# Swap-by-swap design of a minibinder against an RHS repeat protein

The target is an RHS repeat protein from a Deltaproteobacteria bacterium, possibly a single domain of it.

Target sequence: MEETGLEVLLEELEMRYEYDATGRIAGTRNGGILPRFVLGRSREGCLWRFRVDLPAESLKAISRLAGREKGFPIETVGSPRPPERLVMIERLLSQNGVAARARREDVTRGGVSVAELWIID

Starting binder: MREFARIIEKDSKTPEDAKKDLELVVRVLNPQSIRELQKAIAAMGDTELLNILLEVISEIAAE

A model of the two together, with the target as the first chain:
Amino acid sequence: MEETGLEVLLEELEMRYEYDATGRIAGTRNGGILPRFVLGRSREGCLWRFRVDLPAESLKAISRLAGREKGFPIETVGSPRPPERLVMIERLLSQNGVAARARREDVTRGGVSVAELWIID
Amino acid sequence: MREFARIIEKDSKTPEDAKKDLELVVRVLNPQSIRELQKAIAAMGDTELLNILLEVISEIAAE
Repeated sequence: MEETGLEVLLEELEMRYEYDATGRIAGTRNGGILPRFVLGRSREGCLWRFRVDLPAESLKAISRLAGREKGFPIETVGSPRPPERLVMIERLLSQNGVAARARREDVTRGGVSVAELWIID
Repeated sequence: MREFARIIEKDSKTPEDAKKDLELVVRVLNPQSIRELQKAIAAMGDTELLNILLEVISEIAAE
């Protein structure tokens, strides 16, 4: 049975973070900063998670943007361009005075890049 | 705000979609950012989108 990029993203998000009953990021499993927002992108599409403390209006606006993001183009190699709507998401998160800047991390399986995370602390 | 406005225009298939998108954004953005968005849309020359934004601003202010 072949594991999809979305299944890989679900596993990675579960491995990195602890979630409350509503599925929001409530802690980290390996230390570090608790991100406000994480967007995972694979060839099949995107998944995203919000920190527990984000306002409902922000969740609604950002979810609409994130839901429009497509997965990687087929045959993309190396470093793909950032998701188009990421700059808008950063702007929406920055409205509370704390600058929001996304950083990218590869998600690998067997030494091969199969997905990516865009993390806004 | 130029890229923000461009993406809203690109993503909005119908006036109803545009109004929903703009409503969600206006509820989150501070007043300065809303003014910047208004100017960016005006600079694009998109009269329909600008009118929708102004309608949204007015409706939210009346709540």

All complexes here are computed models, and every binding outcome is predicted from them rather than measured.

## 1. D21Q

The binder swap D21Q scores below the starting design, which remains the incumbent. D21, on the binder's second helix, lies against target R64 and forms salt bridges with R64 and R68. With glutamine there, the binder cannot be placed reliably on the target. A neutral amide can form hydrogen bonds but cannot balance the arginines' charge, which probably explains the loss.

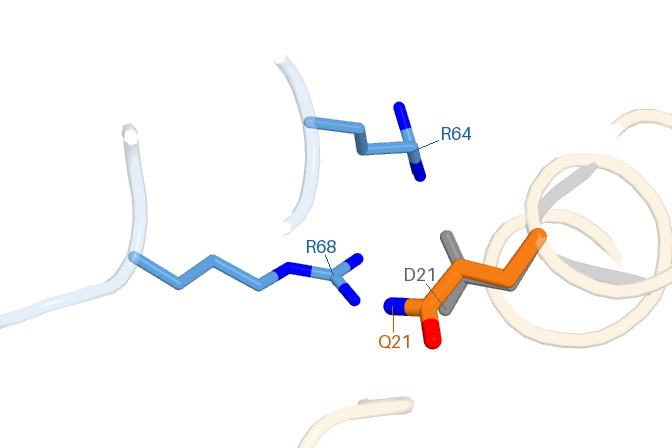
D21Q overlaid on the earlier pose, with the old side chain in gray, the new one in orange and target R64 and R68 in blue. These views use one predicted model apiece and draw its polar contacts as dashes; the text goes by what most predictions agree on, which may be fewer bonds.

## 2. R27E

R27E is computed to be unfavorable. In the incumbent, R27 on helix 2 rests against target E57, whereas the candidate has no dependable binding geometry. Reversing the charge would put one carboxylate beside another, so repulsion may add to the cost of removing the arginine.

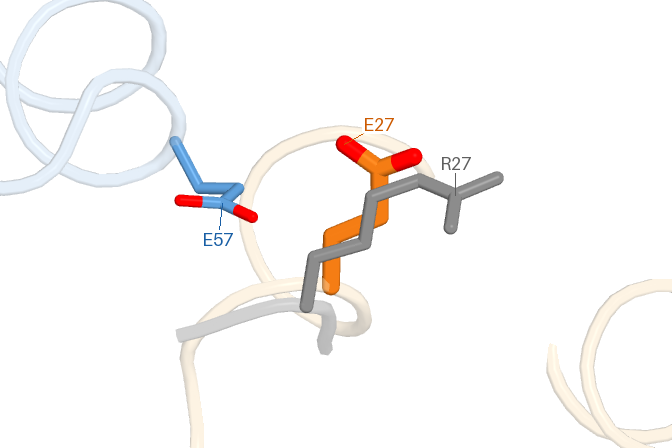
Binder swap R27E beside target E57.

## 3. F4Y and L24Q

Together, F4Y and L24Q score below the incumbent. Binder F4, on helix 1, nestles against target M88, R91 and L92, while L24 on helix 2 covers target K60, A61 and R64. Both swaps bring polar groups to places where nonpolar surfaces seem to meet, which could make burial more costly. The candidate's placement is uncertain, and the effects of the swaps cannot be separated.

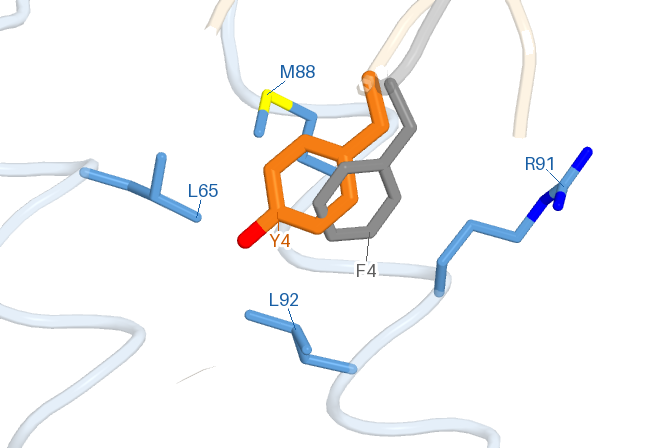
F4Y superimposed on the earlier pose, among target L65, M88, R91 and L92.

## 4. R27L

The R27L candidate also scores below the incumbent. It gives no trustworthy complex, so whether leucine could take over the contact with target E57 is unknown. Since neutral and acidic replacements both lose, repulsion alone cannot explain this position. The likelier reading is that arginine's reach or positive charge is useful here, and R27 stays.

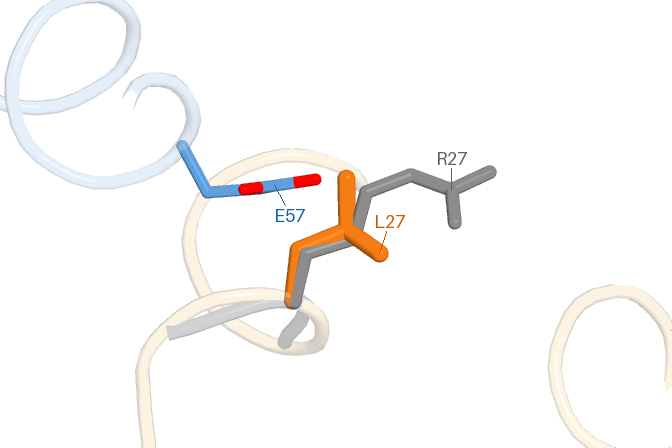
R27L laid onto the earlier pose, next to target E57.

## 5. L29M

L29M comes out as unfavorable in the computation. Binder L29 sits in the loop after helix 2 and touches target L92 and Q95; with methionine, the docking becomes uncertain. Both side chains are hydrophobic, which suggests that leucine's compact, branched shape fits better than a longer, more flexible chain.

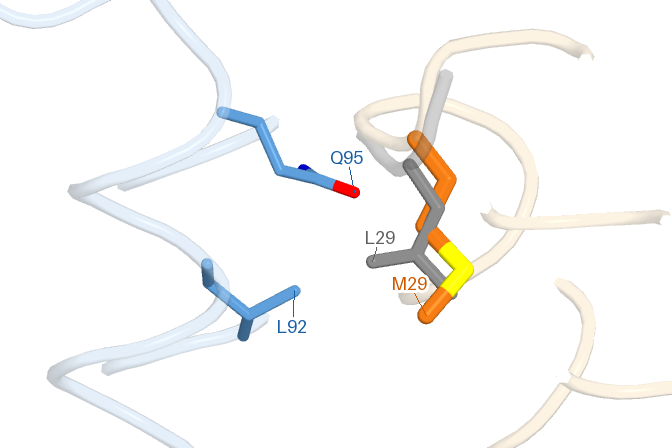
Binder swap L29M with target L92 and Q95.

## 6. F4M and K20R

Pairing F4M with K20R gives a candidate that scores below the incumbent. F4M removes the aromatic ring from target M88, R91 and L92, and K20R keeps a positive charge on helix 2 where lysine lies against target R64. Poorer packing or an awkward meeting of arginines could be responsible, but no reliable complex emerges and neither swap is isolated.

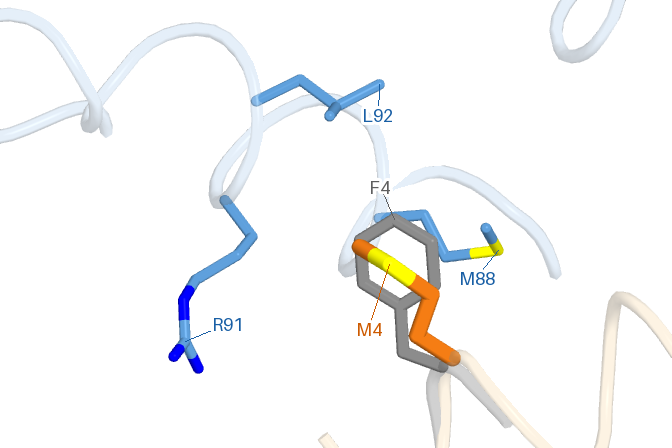
Binder swap F4M against target M88, R91 and L92.

## 7. F4Y and S33A

F4Y combined with S33A is computed to be unfavorable. Binder S33, on helix 3, only grazes target Q95, while F4 is well seated against target M88, R91 and L92. The candidate's own contacts are too uncertain to read. Tyrosine has now appeared in two losing pairs, casting suspicion on its added hydroxyl, although the partner swaps could also be at fault.

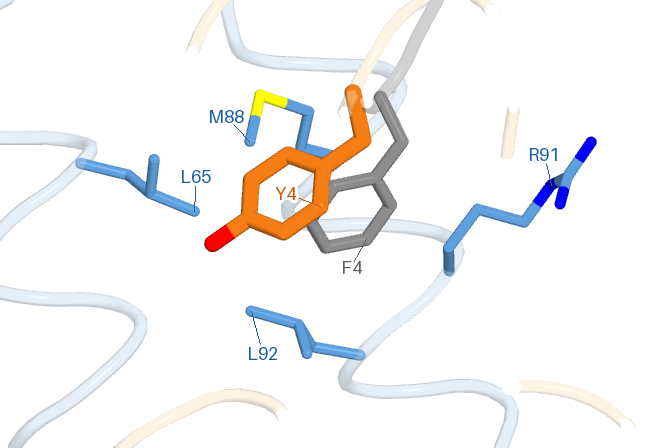
F4Y placed on the earlier pose, with target L65, M88, R91 and L92.

## 8. K20D

K20D scores about level with the incumbent and is not kept. Lysine lies along target R64, but the short aspartate hardly reaches it. The salt bridge from binder D17 to R64 also disappears, as does the contact between binder R27 and target E57. Any relief from removing a positive charge near R64 may be offset by these losses.

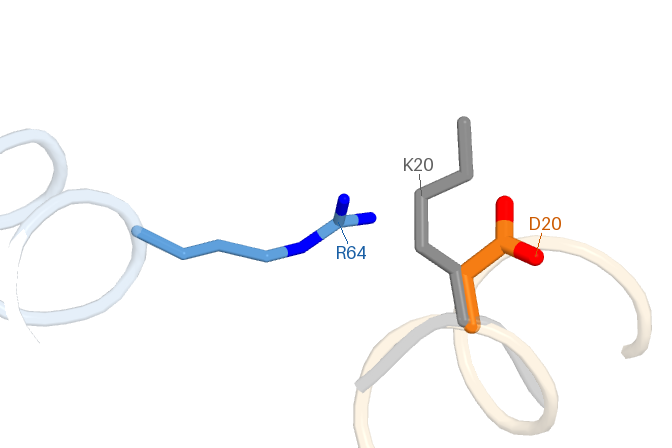
Binder swap K20D near target R64.

## 9. E3K

With E3K the computed outcome is essentially unchanged, and the incumbent stands. Binder E3, on helix 1, only brushes target V87, and lysine finds no lasting partner. That fits a peripheral position, though the binder also adopts a different pose, so the comparison involves more than one side chain.

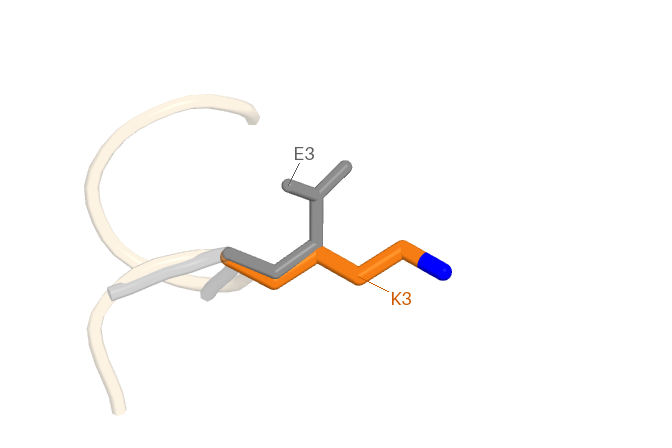
E3K with the old binder laid onto the new pose and no target residue close enough to draw.

## 10. I7H

I7H scores below the incumbent. I7, on the binder's first helix, makes hydrophobic contact with target M88, and the histidine candidate settles into no convincing arrangement. A flat, polar imidazole is probably a poor substitute for a branched hydrocarbon against methionine.

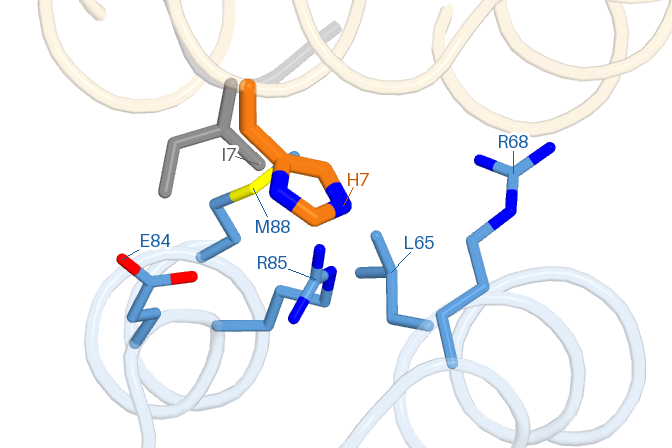
I7H overlaid on the earlier pose, with target L65, R68, E84, R85 and M88.

## 11. S33D

S33D is computed to be favorable, and this candidate becomes the incumbent. Where serine only skims target Q95, aspartate forms a hydrogen bond with it and a salt bridge with target R91. The gain plausibly comes from tying helix 3 to a positive residue at the edge of the target's hydrophobic patch.

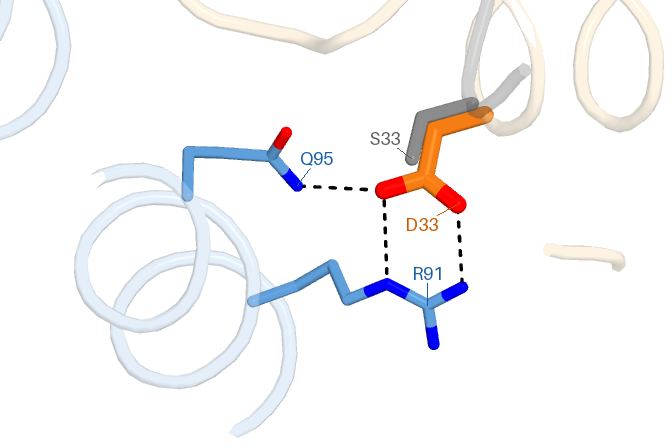
Binder swap S33D with target R91 and Q95.

## 12. I7Q

I7Q scores far below the new incumbent. In that design, binder I7 fits against target E84, R85 and M88; with glutamine, no credible complex is found. Together with the histidine result, this suggests that the position needs nonpolar bulk. Its charged neighbors need not call for a polar partner, since their side chains also offer hydrocarbon surface.

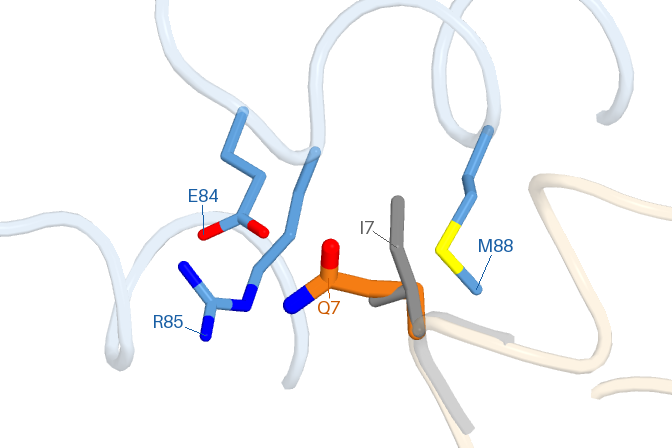
I7Q superimposed on the earlier pose, beside target E84, R85 and M88.

## 13. F4I and I8M

The double swap F4I and I8M is computed to be unfavorable. Binder F4 and I8, a helical turn apart, both meet target M88, and F4 also reaches R91 and L92. The replacements remain hydrophobic, yet the binder's position becomes doubtful. Shape therefore seems to matter around M88, though either swap could account for the loss.

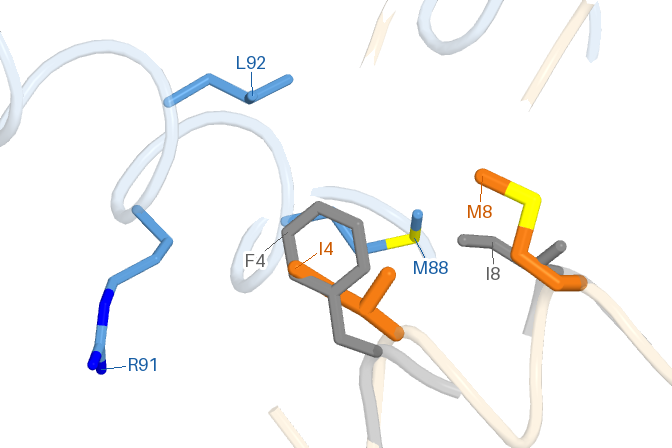
F4I and I8M laid onto the earlier pose, with target M88, R91 and L92.

## 14. K20E and Q32E

The candidate carrying K20E and Q32E scores above the incumbent, and both swaps are carried forward. Binder K20 holds a positive charge close to target R64, whereas E20 forms a salt bridge with it, although binder D17 loses its own bridge to R64. Glutamate's extra length may allow a pairing that aspartate misses. Position 32, on helix 3, has no persistent target contact before or after. The new bridge is an appealing explanation, but the credit belongs to the pair.

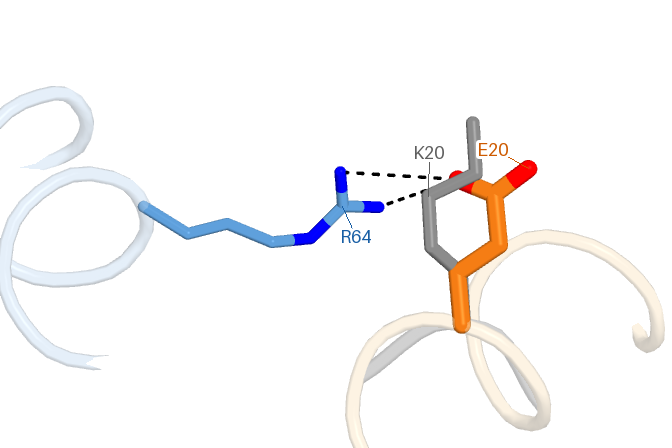
Binder swap K20E beside target R64.

## 15. T47D

T47D scores far above the incumbent and is adopted. Position 47 lies on the binder's fourth helix, where neither threonine nor aspartate keeps any contact with the target, so the contacts do not explain this large gain. Aspartate might stabilize the helix or improve long-range attraction to the arginine-rich site, but both ideas are conjecture.

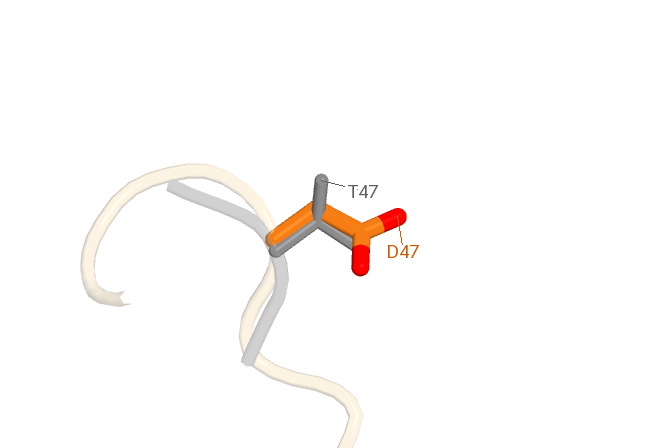
Binder swap T47D, with no target residue near enough to show.

## 16. D33S

The reversion D33S scores about the same as the incumbent, so D33 stays. Serine gives up the salt bridge to target R91 but forms hydrogen bonds with R91 and Q95, and binder E36 now makes a salt bridge to R91. This compensation may explain why aspartate, favorable when introduced, appears dispensable in the present background.

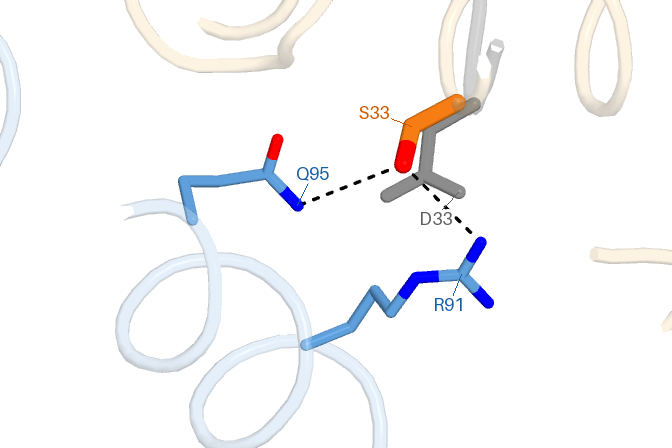
Binder swap D33S with target R91 and Q95.

## 17. I8V

I8V is computed to be roughly neutral, and the incumbent keeps I8. Isoleucine on helix 1 rests against target M88, while the smaller valine makes only glancing contact. The contact seems to be a minor one, perhaps because binder F4 and I7 also cover M88.

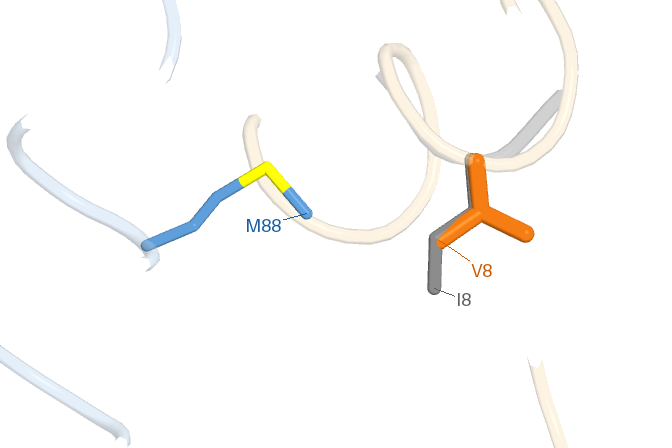
Binder swap I8V next to target M88.

## The resulting design

The best design overall is candidate 15, which carries K20E, Q32E, S33D and T47D. It scores far above the starting binder, and its interface is predicted with confidence.

Final binder: MREFARIIEKDSKTPEDAKEDLELVVRVLNPEDIRELQKAIAAMGDDELLNILLEVISEIAAE

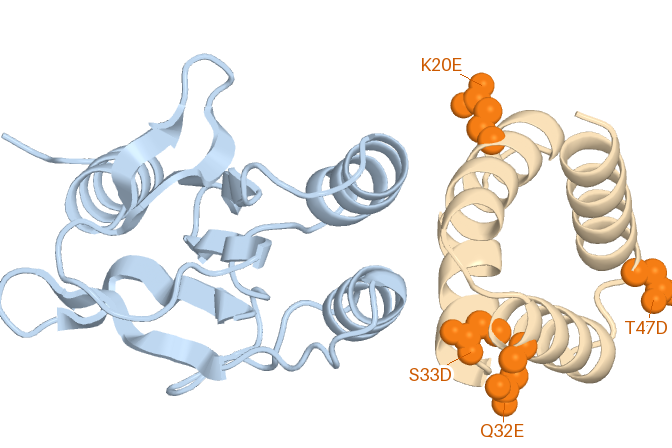
The whole final complex, with the target in pale blue, the binder in pale orange and the side chains that differ from the start as orange spheres.

## What this target wants from a binder

The predictions favor a closely fitted hydrophobic center. Binder F4, I7 and I8 gather around target M88, binder V28 and L29 meet target L92, and binder L24 lies over target K60, A61 and R64. Isoleucine at 7 and leucine at 29 are supported by single swaps, and phenylalanine at 4 and leucine at 24 only by paired ones. Position 8 tolerates valine.

Around that center, the models favor acidic side chains that reach the target's arginines: binder D11 to R68 and R85, E20 to R64, D21 to R64 and R68, and D33 or E36 to R91. Binder K10 pairs with target E84, and binder N30 and D33 form hydrogen bonds with target Q95. Away from the interface, D47 is strongly favored for reasons that remain unclear.

Added negative charge does not help everywhere, since position 27 prefers arginine to either glutamate or leucine. For predicted binding, the other changes to avoid are neutralizing D21, making position 7 polar, and treating hydrophobic side chains as interchangeable at 29 and probably at 4.